# Shaping a nanobody against a DUF3343 protein

The target is a DUF3343 domain-containing protein from a Tissierellia bacterium.

Target sequence: MKTYIVTFFTISDALIGERAAKEMELDARLIPVPREISTGCGICLKMKTDAPEKFLETLKREDAEAQACLEWEEGME

Starting nanobody, numbered sequentially along its chain: QVQLQESGGGLVQAGGSLRLSCAVSGIPAGTYHVYWYRQAPGKQRELVAIIFRNGATRYADSAKGRFTISRDNTKNTVYLQMDNLKPEDTAVYYCNAVDGLSNYWGQGTQVTVSS

The predicted pose of the binder on its target:
Amino acid sequence: MKTYIVTFFTISDALIGERAAKEMELDARLIPVPREISTGCGICLKMKTDAPEKFLETLKREDAEAQACLEWEEGME
Amino acid sequence: QVQLQESGGGLVQAGGSLRLSCAVSGIPAGTYHVYWYRQAPGKQRELVAIIFRNGATRYADSAKGRFTISRDNTKNTVYLQMDNLKPEDTAVYYCNAVDGLSNYWGQGTQVTVSS
């Protein structure tokens, strides 16, 4: 299981993403976007999953759009 | 079409150095992040280092202090300088370019560190 950061163009899409992750029972939460990443809004979804592509498909079905989906390692400096 | 080509691998003695290159074509310089991964036989692929499009870098614990990732935007090439190499660094090293939701992979370059 790996950690991913999903960024969004708008806060509205980020909120849809949080709901979708909750419905899929993913270990996920909204966090401020890390400084290394640029985005259309200042929040992103941090989630742990084996299948990030299934989340992205669900997001599309909810008429929301992810900007990026990046593998993220908590312990890296 | 996007292509990534790794190079610079080879056989080196423990304590030695290598510089890997990832030459990128088909994506404008400065618009994508680059991840270096490695995979030893019988092991899972592991993340080694990241350079973000804004130039910020991150390193796995196993690489800190020994490896340096850098980018030359004029050549659209990313480098991984590996110093003080150890036998446990033996692996195929892959670069991965991330542009929005798209992921592009090279074919890998073998690094072998002998004791």

Every structure and binding outcome here is a computer prediction, not a measurement.

## The CDR2 and CDR3 contacts

We begin with two swaps in the binder's CDR2, Phe52 to Leu and Arg58 to Leu. Phe52 rests on the target's Glu36, Ile37 and Trp72, while Arg58 lies along its Trp72, Met76 and Glu77 and hydrogen-bonds to the Met76 backbone. The mutant scores far below the starting design, which remains our reference, the best design so far. No reliable complex emerges, perhaps because leucine supplies neither an aromatic face nor a side-chain hydrogen bond.

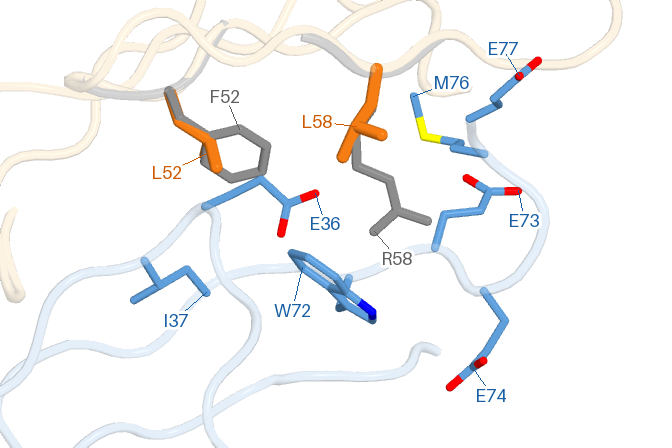
Arg58 to Leu and Phe52 to Leu are overlaid on the earlier pose near target Ile37, Trp72 and Met76, with old side chains gray, new ones orange and target residues blue. Only one of the repeated predictions is pictured each time, with dashes for its possible hydrogen bonds; the text goes by what most predictions agree on, which may be fewer bonds.

In CDR3, we try Leu101 to Val and Asn103 to Arg. Leu101 touches the target's Gln67, Ala68 and Cys69; Asn103 has no lasting partner. Predicted binding is improved, and this becomes the reference. Val101 sits against target Leu56, Ala66 and Ala68, and Arg103 hydrogen-bonds to the target's Cys69 backbone. The binder's Gly100 and Asn54 also gain bonds to the backbones of target Cys69 and Glu36, respectively. A shorter side chain at 101 and a longer one at 103 may together seat the loop better.

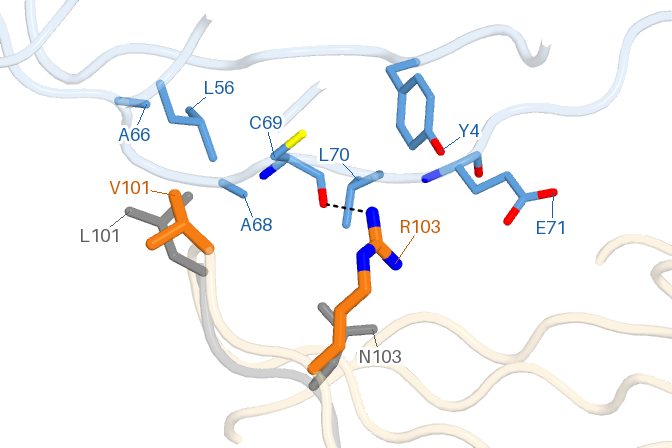
Leu101 to Val and Asn103 to Arg appear with target Leu56, Ala68 and Cys69.

Next come Ile50 to Val, Asn54 to Gln and Tyr59 to Val. Ile50 touches target Met76, Asn54 bonds to the target's Glu36 backbone, and Tyr59 pairs backbone to backbone with target Glu77. This mutant ranks better, so all three carry forward. Val50 only grazes Met76, Val59 keeps the backbone bond, and Gln54 reaches target Ile37 and Ser38, where its length may help. Elsewhere, binder Phe52 gains target Leu70, and binder Arg58 trades a salt bridge with target Glu36 for a bond to the Glu73 backbone. The binder's Gly100 bond is lost.

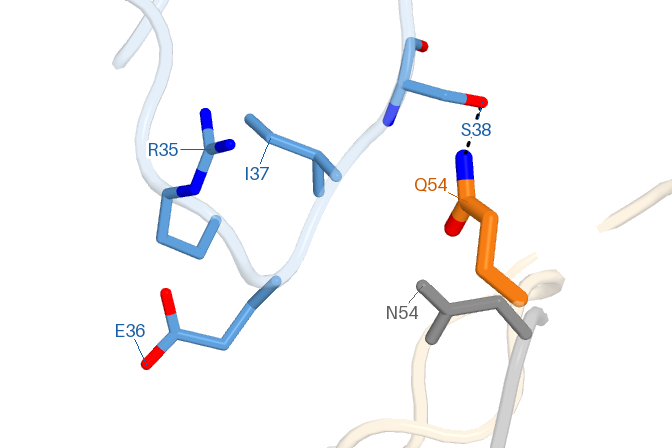
Asn54 to Gln is shown beside target Glu36, Ile37 and Ser38.

Now take Ala56 to Tyr and Val101 to Asn. Ala56 touches target Glu36, and Val101 meets the target's Leu56, Ala66 and Ala68. Predicted binding is sharply reduced, with no dependable placement of the binder. Tyrosine may be too bulky here, and polar asparagine probably suits that hydrophobic patch poorly.

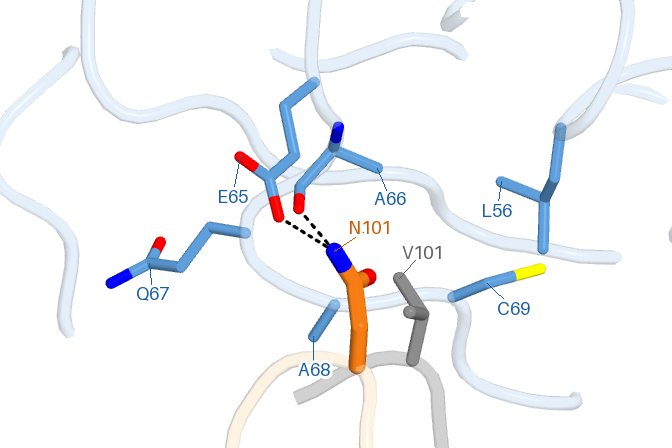
Val101 to Asn appears with target Leu56, Ala66 and Ala68.

## Around the target's Cys69–Glu71 strand

We combine Tyr35 to Asp, Phe52 to Tyr and Val59 to Ala. Tyr35, in CDR1, leans on target Glu71 and bonds to its backbone. Phe52 touches target Glu36, Ile37, Leu70 and Trp72, and Val59 pairs with target Glu77. The mutant ranks far worse, and its binding position is uncertain. Repulsion between the new aspartate and Glu71 is one plausible cause.

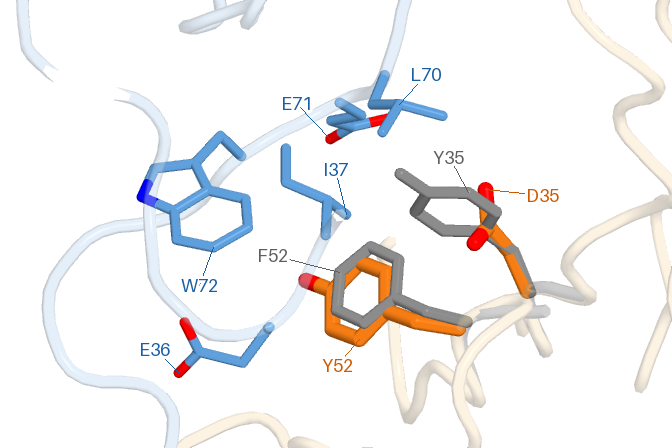
Phe52 to Tyr and Tyr35 to Asp are overlaid on the earlier pose near target Leu70, Glu71 and Trp72.

What about Val59 to Tyr with Arg103 to Asn? The current residues bond to the backbones of target Glu77 and Cys69, respectively. The pair scores far below the reference. Neither new residue holds a contact, and binder Phe52 and Arg58 lose touch with target Leu70 and Glu77, respectively. Tyr59 makes its backbone bond in the starting design, so tyrosine itself can fit; asparagine's shorter reach may matter more.

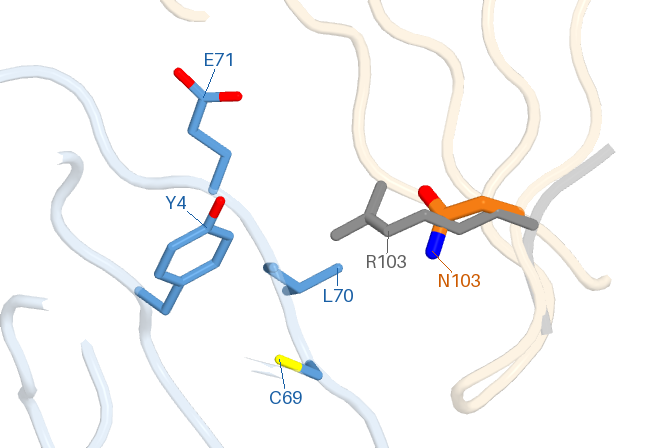
Arg103 to Asn is drawn with target Cys69, Leu70 and Glu71.

Consider Tyr35 to Arg, Phe52 to Tyr and Val101 to Ile, at binder positions facing target Glu71, Trp72 and Leu56, respectively. Predicted binding is greatly reduced, and no convincing complex forms. Although arginine complements glutamate's charge, it may not replace the tyrosine ring. The added hydroxyl at 52 or the extra bulk at 101 could also be responsible.

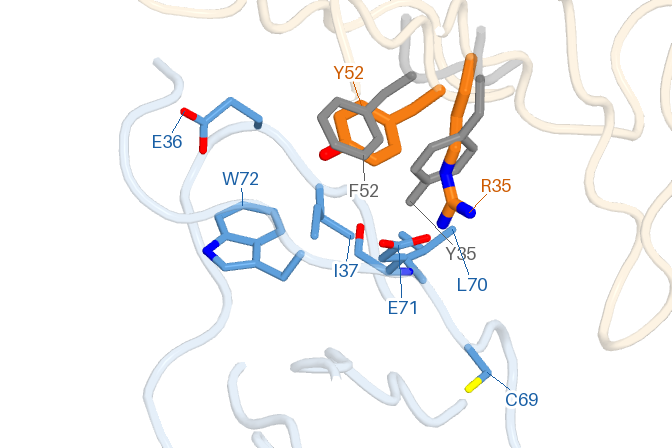
Phe52 to Tyr and Tyr35 to Arg appear with target Ile37, Glu71 and Trp72.

Back in CDR3, we make Val98 to Leu and Asp99 to Val. Val98 touches target Leu70, while Asp99 has no regular partner. This scores above the reference and replaces it. Leu98 still touches Leu70 and Val99 stays unengaged, so the contacts do not explain the gain. Shedding a negative charge near an acidic target might contribute.

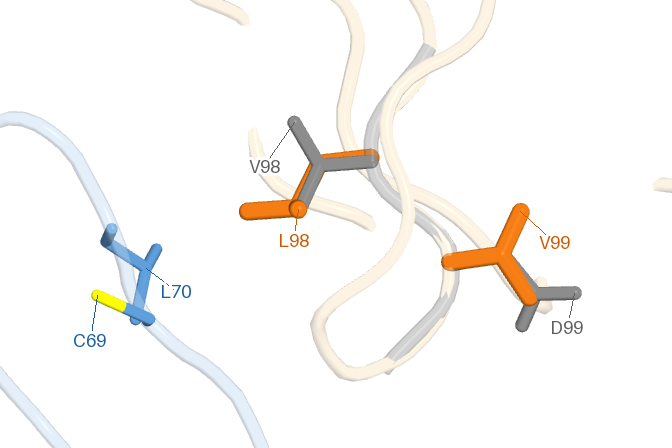
Val98 to Leu and Asp99 to Val are shown with target Cys69 and Leu70.

Then we pair Phe52 to Gly with Arg103 to Ile. Phe52 sits among target Glu36, Ile37, Leu70 and Trp72; Arg103 now only brushes target Cys69, Leu70 and Glu71. The mutant ranks far worse and cannot be placed with confidence. Glycine probably leaves a hollow where the ring sat, though losing arginine may count too.

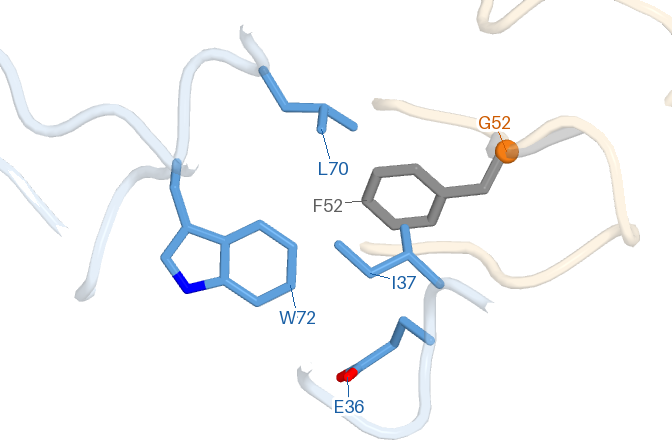
Phe52 to Gly is overlaid on the earlier pose among target Glu36, Ile37, Leu70 and Trp72.

## The target's Glu36–Ser38 loop and C-terminal tail

Here the swaps are Gln54 to Asn and Arg103 to Asn. Gln54 touches target Ile37 and Ser38 and bonds to the Ser38 backbone, while Arg103 skims the target's strand. Predicted binding is much reduced, leaving no trustworthy pose. Both replacements are shorter and may fall short of their partners.

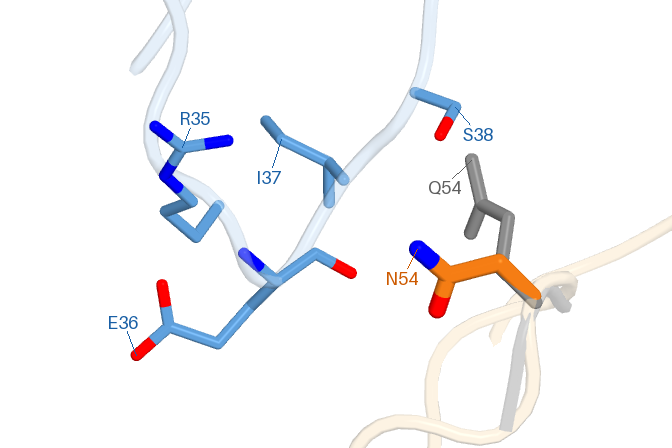
Gln54 to Asn is overlaid on the earlier pose beside target Ile37 and Ser38.

We turn to Thr57 to Ala and Arg58 to Leu. Thr57 makes no lasting contact, whereas Arg58 lies on target Trp72 and Met76 and bonds to the Glu73 and Met76 backbones. The result scores far below the reference, without a well-defined complex. The likely loss is arginine's ability to donate hydrogen bonds to backbone carbonyls.

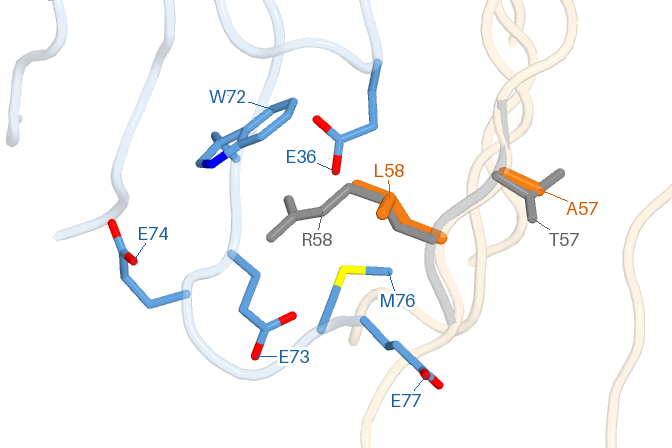
Arg58 to Leu and Thr57 to Ala are overlaid on the earlier pose near target Trp72, Glu73 and Met76.

Another mutant carries Tyr35 to Phe, Arg53 to Lys and Gln54 to Lys. Tyr35 and Gln54 bond to the backbones of target Glu71 and Ser38, respectively; Arg53 has no stable partner. It ranks far worse, and its docking is unreliable. Removing the tyrosine hydroxyl and the glutamine amide could disrupt either bond.

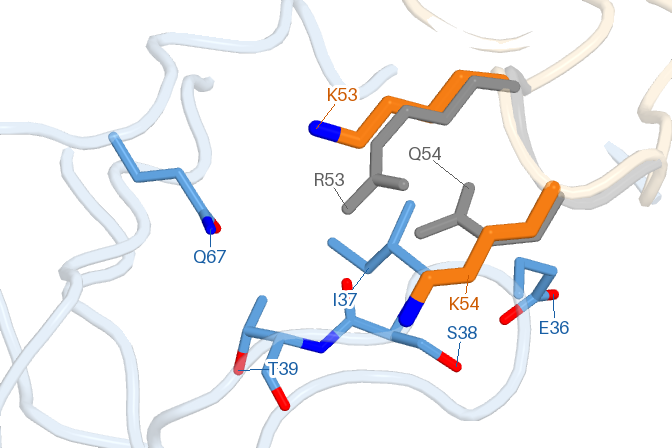
Gln54 to Lys and Arg53 to Lys are overlaid on the earlier pose near target Ile37 and Ser38.

Suppose we make Arg53 to Ser and Gln54 to Phe, changing the same unengaged arginine and the glutamine on target Ile37 and Ser38. This ranks worse than the reference. Ser53 stays free, and Phe54 touches Ser38 without a hydrogen bond. Binder Phe52 loses Ile37, although binder Asp61 gains target Gly75. This loop seems to favor glutamine's amide over a ring.

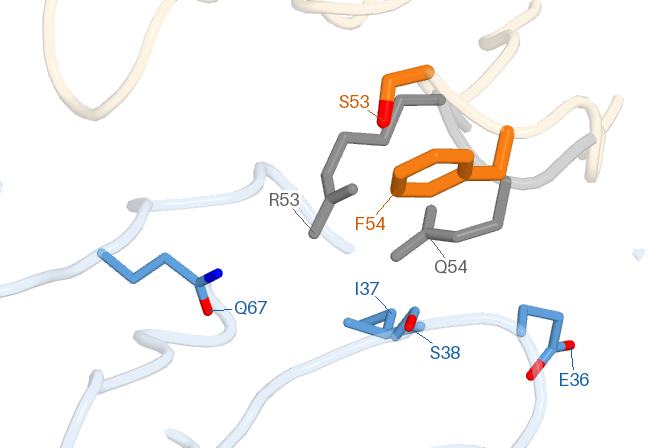
Gln54 to Phe and Arg53 to Ser appear with target Glu36, Ile37 and Ser38.

## Hydrophobic contacts at target Met76 and Leu56

Now we try Val50 to Ile and Val101 to Leu, both starting residues. Val50 grazes target Met76, and Val101 rests on target Leu56 and Ala68. Predicted binding is strongly reduced. Yet Ile50 meets Met76 more fully and Leu101 adds target Cys69, while binder Gln54 loses target Ile37. The contacts give no clear explanation, though larger side chains may nudge the binder out of position.

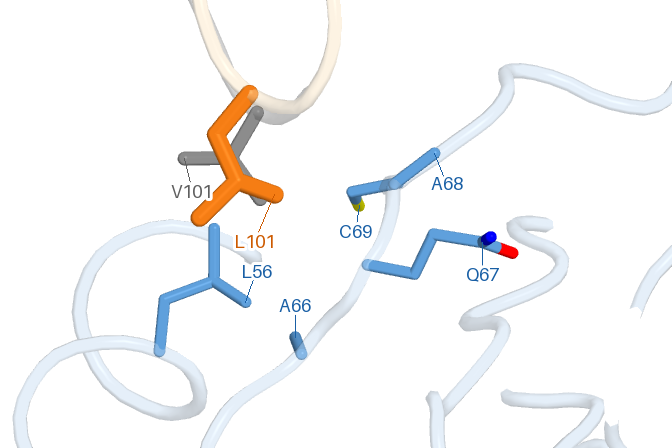
Val101 to Leu is shown with target Leu56, Ala68 and Cys69.

## Around the binder's Arg58

Take His33 to Gln, in CDR1, with Arg58 to Tyr. His33 touches target Leu70, and Arg58 holds the target's Trp72, Glu73 and Met76. The mutant scores far below the reference and finds no convincing pose. A rigid tyrosine probably cannot reproduce arginine's hydrogen bonds, and the histidine ring may be missed as well.

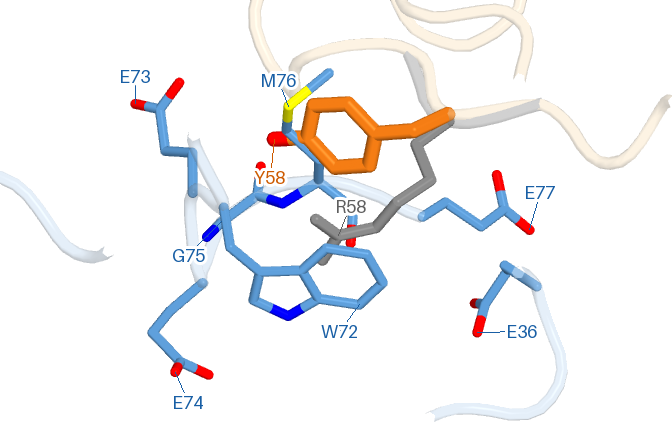
Arg58 to Tyr is overlaid on the earlier pose near target Trp72, Glu73 and Met76.

With Gln54 to Leu and Arg58 to Ser, we change the side chains bonded to the target's backbone at Ser38 and at Glu73 and Met76. Predicted binding is heavily reduced, and the arrangement is uncertain. Presumably leucine lacks the polarity, and serine the reach, to keep those bonds.

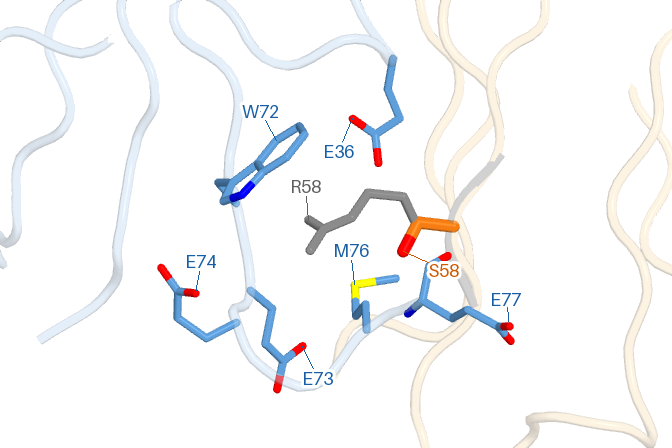
Arg58 to Ser is overlaid on the earlier pose beside target Glu73 and Met76.

At those same loop and tail contacts, we try Gln54 to Trp and Arg58 to Tyr. This ranks far worse, with no credible complex. Large rings apparently make poor substitutes for these flexible polar side chains.

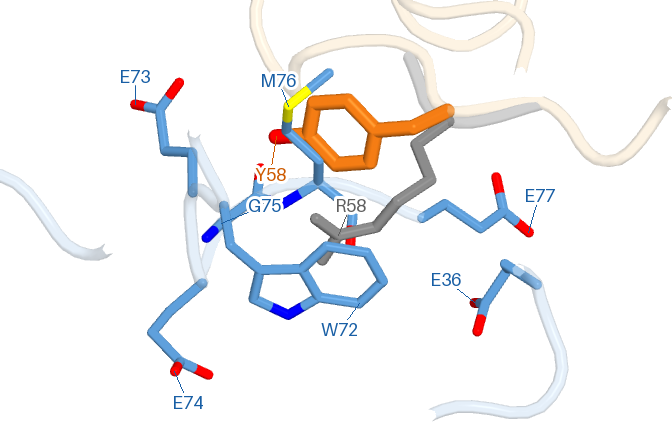
Arg58 to Tyr is overlaid on the earlier pose alongside target Trp72, Met76 and Glu77.

Next are Arg53 to Leu and Thr57 to Asp, at CDR2 positions with no steady hold on the target. The mutant scores above the reference, and both swaps are kept. Leu53 remains unengaged, Asp57 just brushes target Glu77, and binder Asp61 gains contact with target Gly75. The swapped residues' contacts do not explain the improvement; a small shift against the tail might.

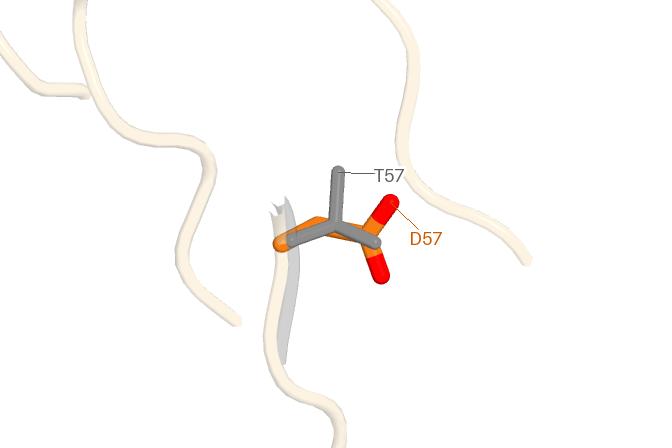
Thr57 to Asp is shown with no target residue close enough to draw.

## The whole interface

That mutant is the best overall, ranking far better than the start, with a confidently predicted interface. It carries Ile50 to Val, Arg53 to Leu, Asn54 to Gln, Thr57 to Asp, Tyr59 to Val, Val98 to Leu, Asp99 to Val, Leu101 to Val and Asn103 to Arg.

Its sequence is: QVQLQESGGGLVQAGGSLRLSCAVSGIPAGTYHVYWYRQAPGKQRELVAVIFLQGADRVADSAKGRFTISRDNTKNTVYLQMDNLKPEDTAVYYCNALVGVSRYWGQGTQVTVSS

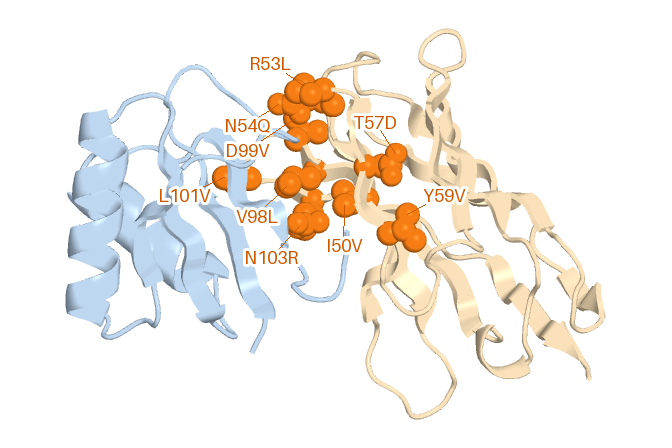
The final complex shows the target in pale blue and the binder in pale orange, with side chains changed from the start as orange spheres.

So what does this target want? Every mutant combines swaps, so preferences at single positions are inferences. Along the target's strand, the predictions favor binder Tyr35 and Tyr37 hydrogen-bonding to Glu71, with binder His33 and Leu98 against Leu70. They favor a phenylalanine at binder position 52, among target Ile37, Leu70 and Trp72, and a compact valine at 101, against target Leu56 and Ala68.

They also favor long polar side chains that reach the target's backbone: binder Gln54 for Ser38, and binder Arg58 for Glu73 and Met76. The binder's Val59 and Asp61 pair with the tail's backbone, while its Leu47 covers target Met76 and its Lys64 forms a salt bridge with target Glu77. Binder Arg103 seems worth keeping despite having no firm final contact, since every mutant that removes it ranks far worse.

The predictions argue against replacing the binder's Tyr35, Phe52, Gln54 or Arg58, and against making position 101 polar or larger. Added bulk that gains local contacts can still reduce predicted binding.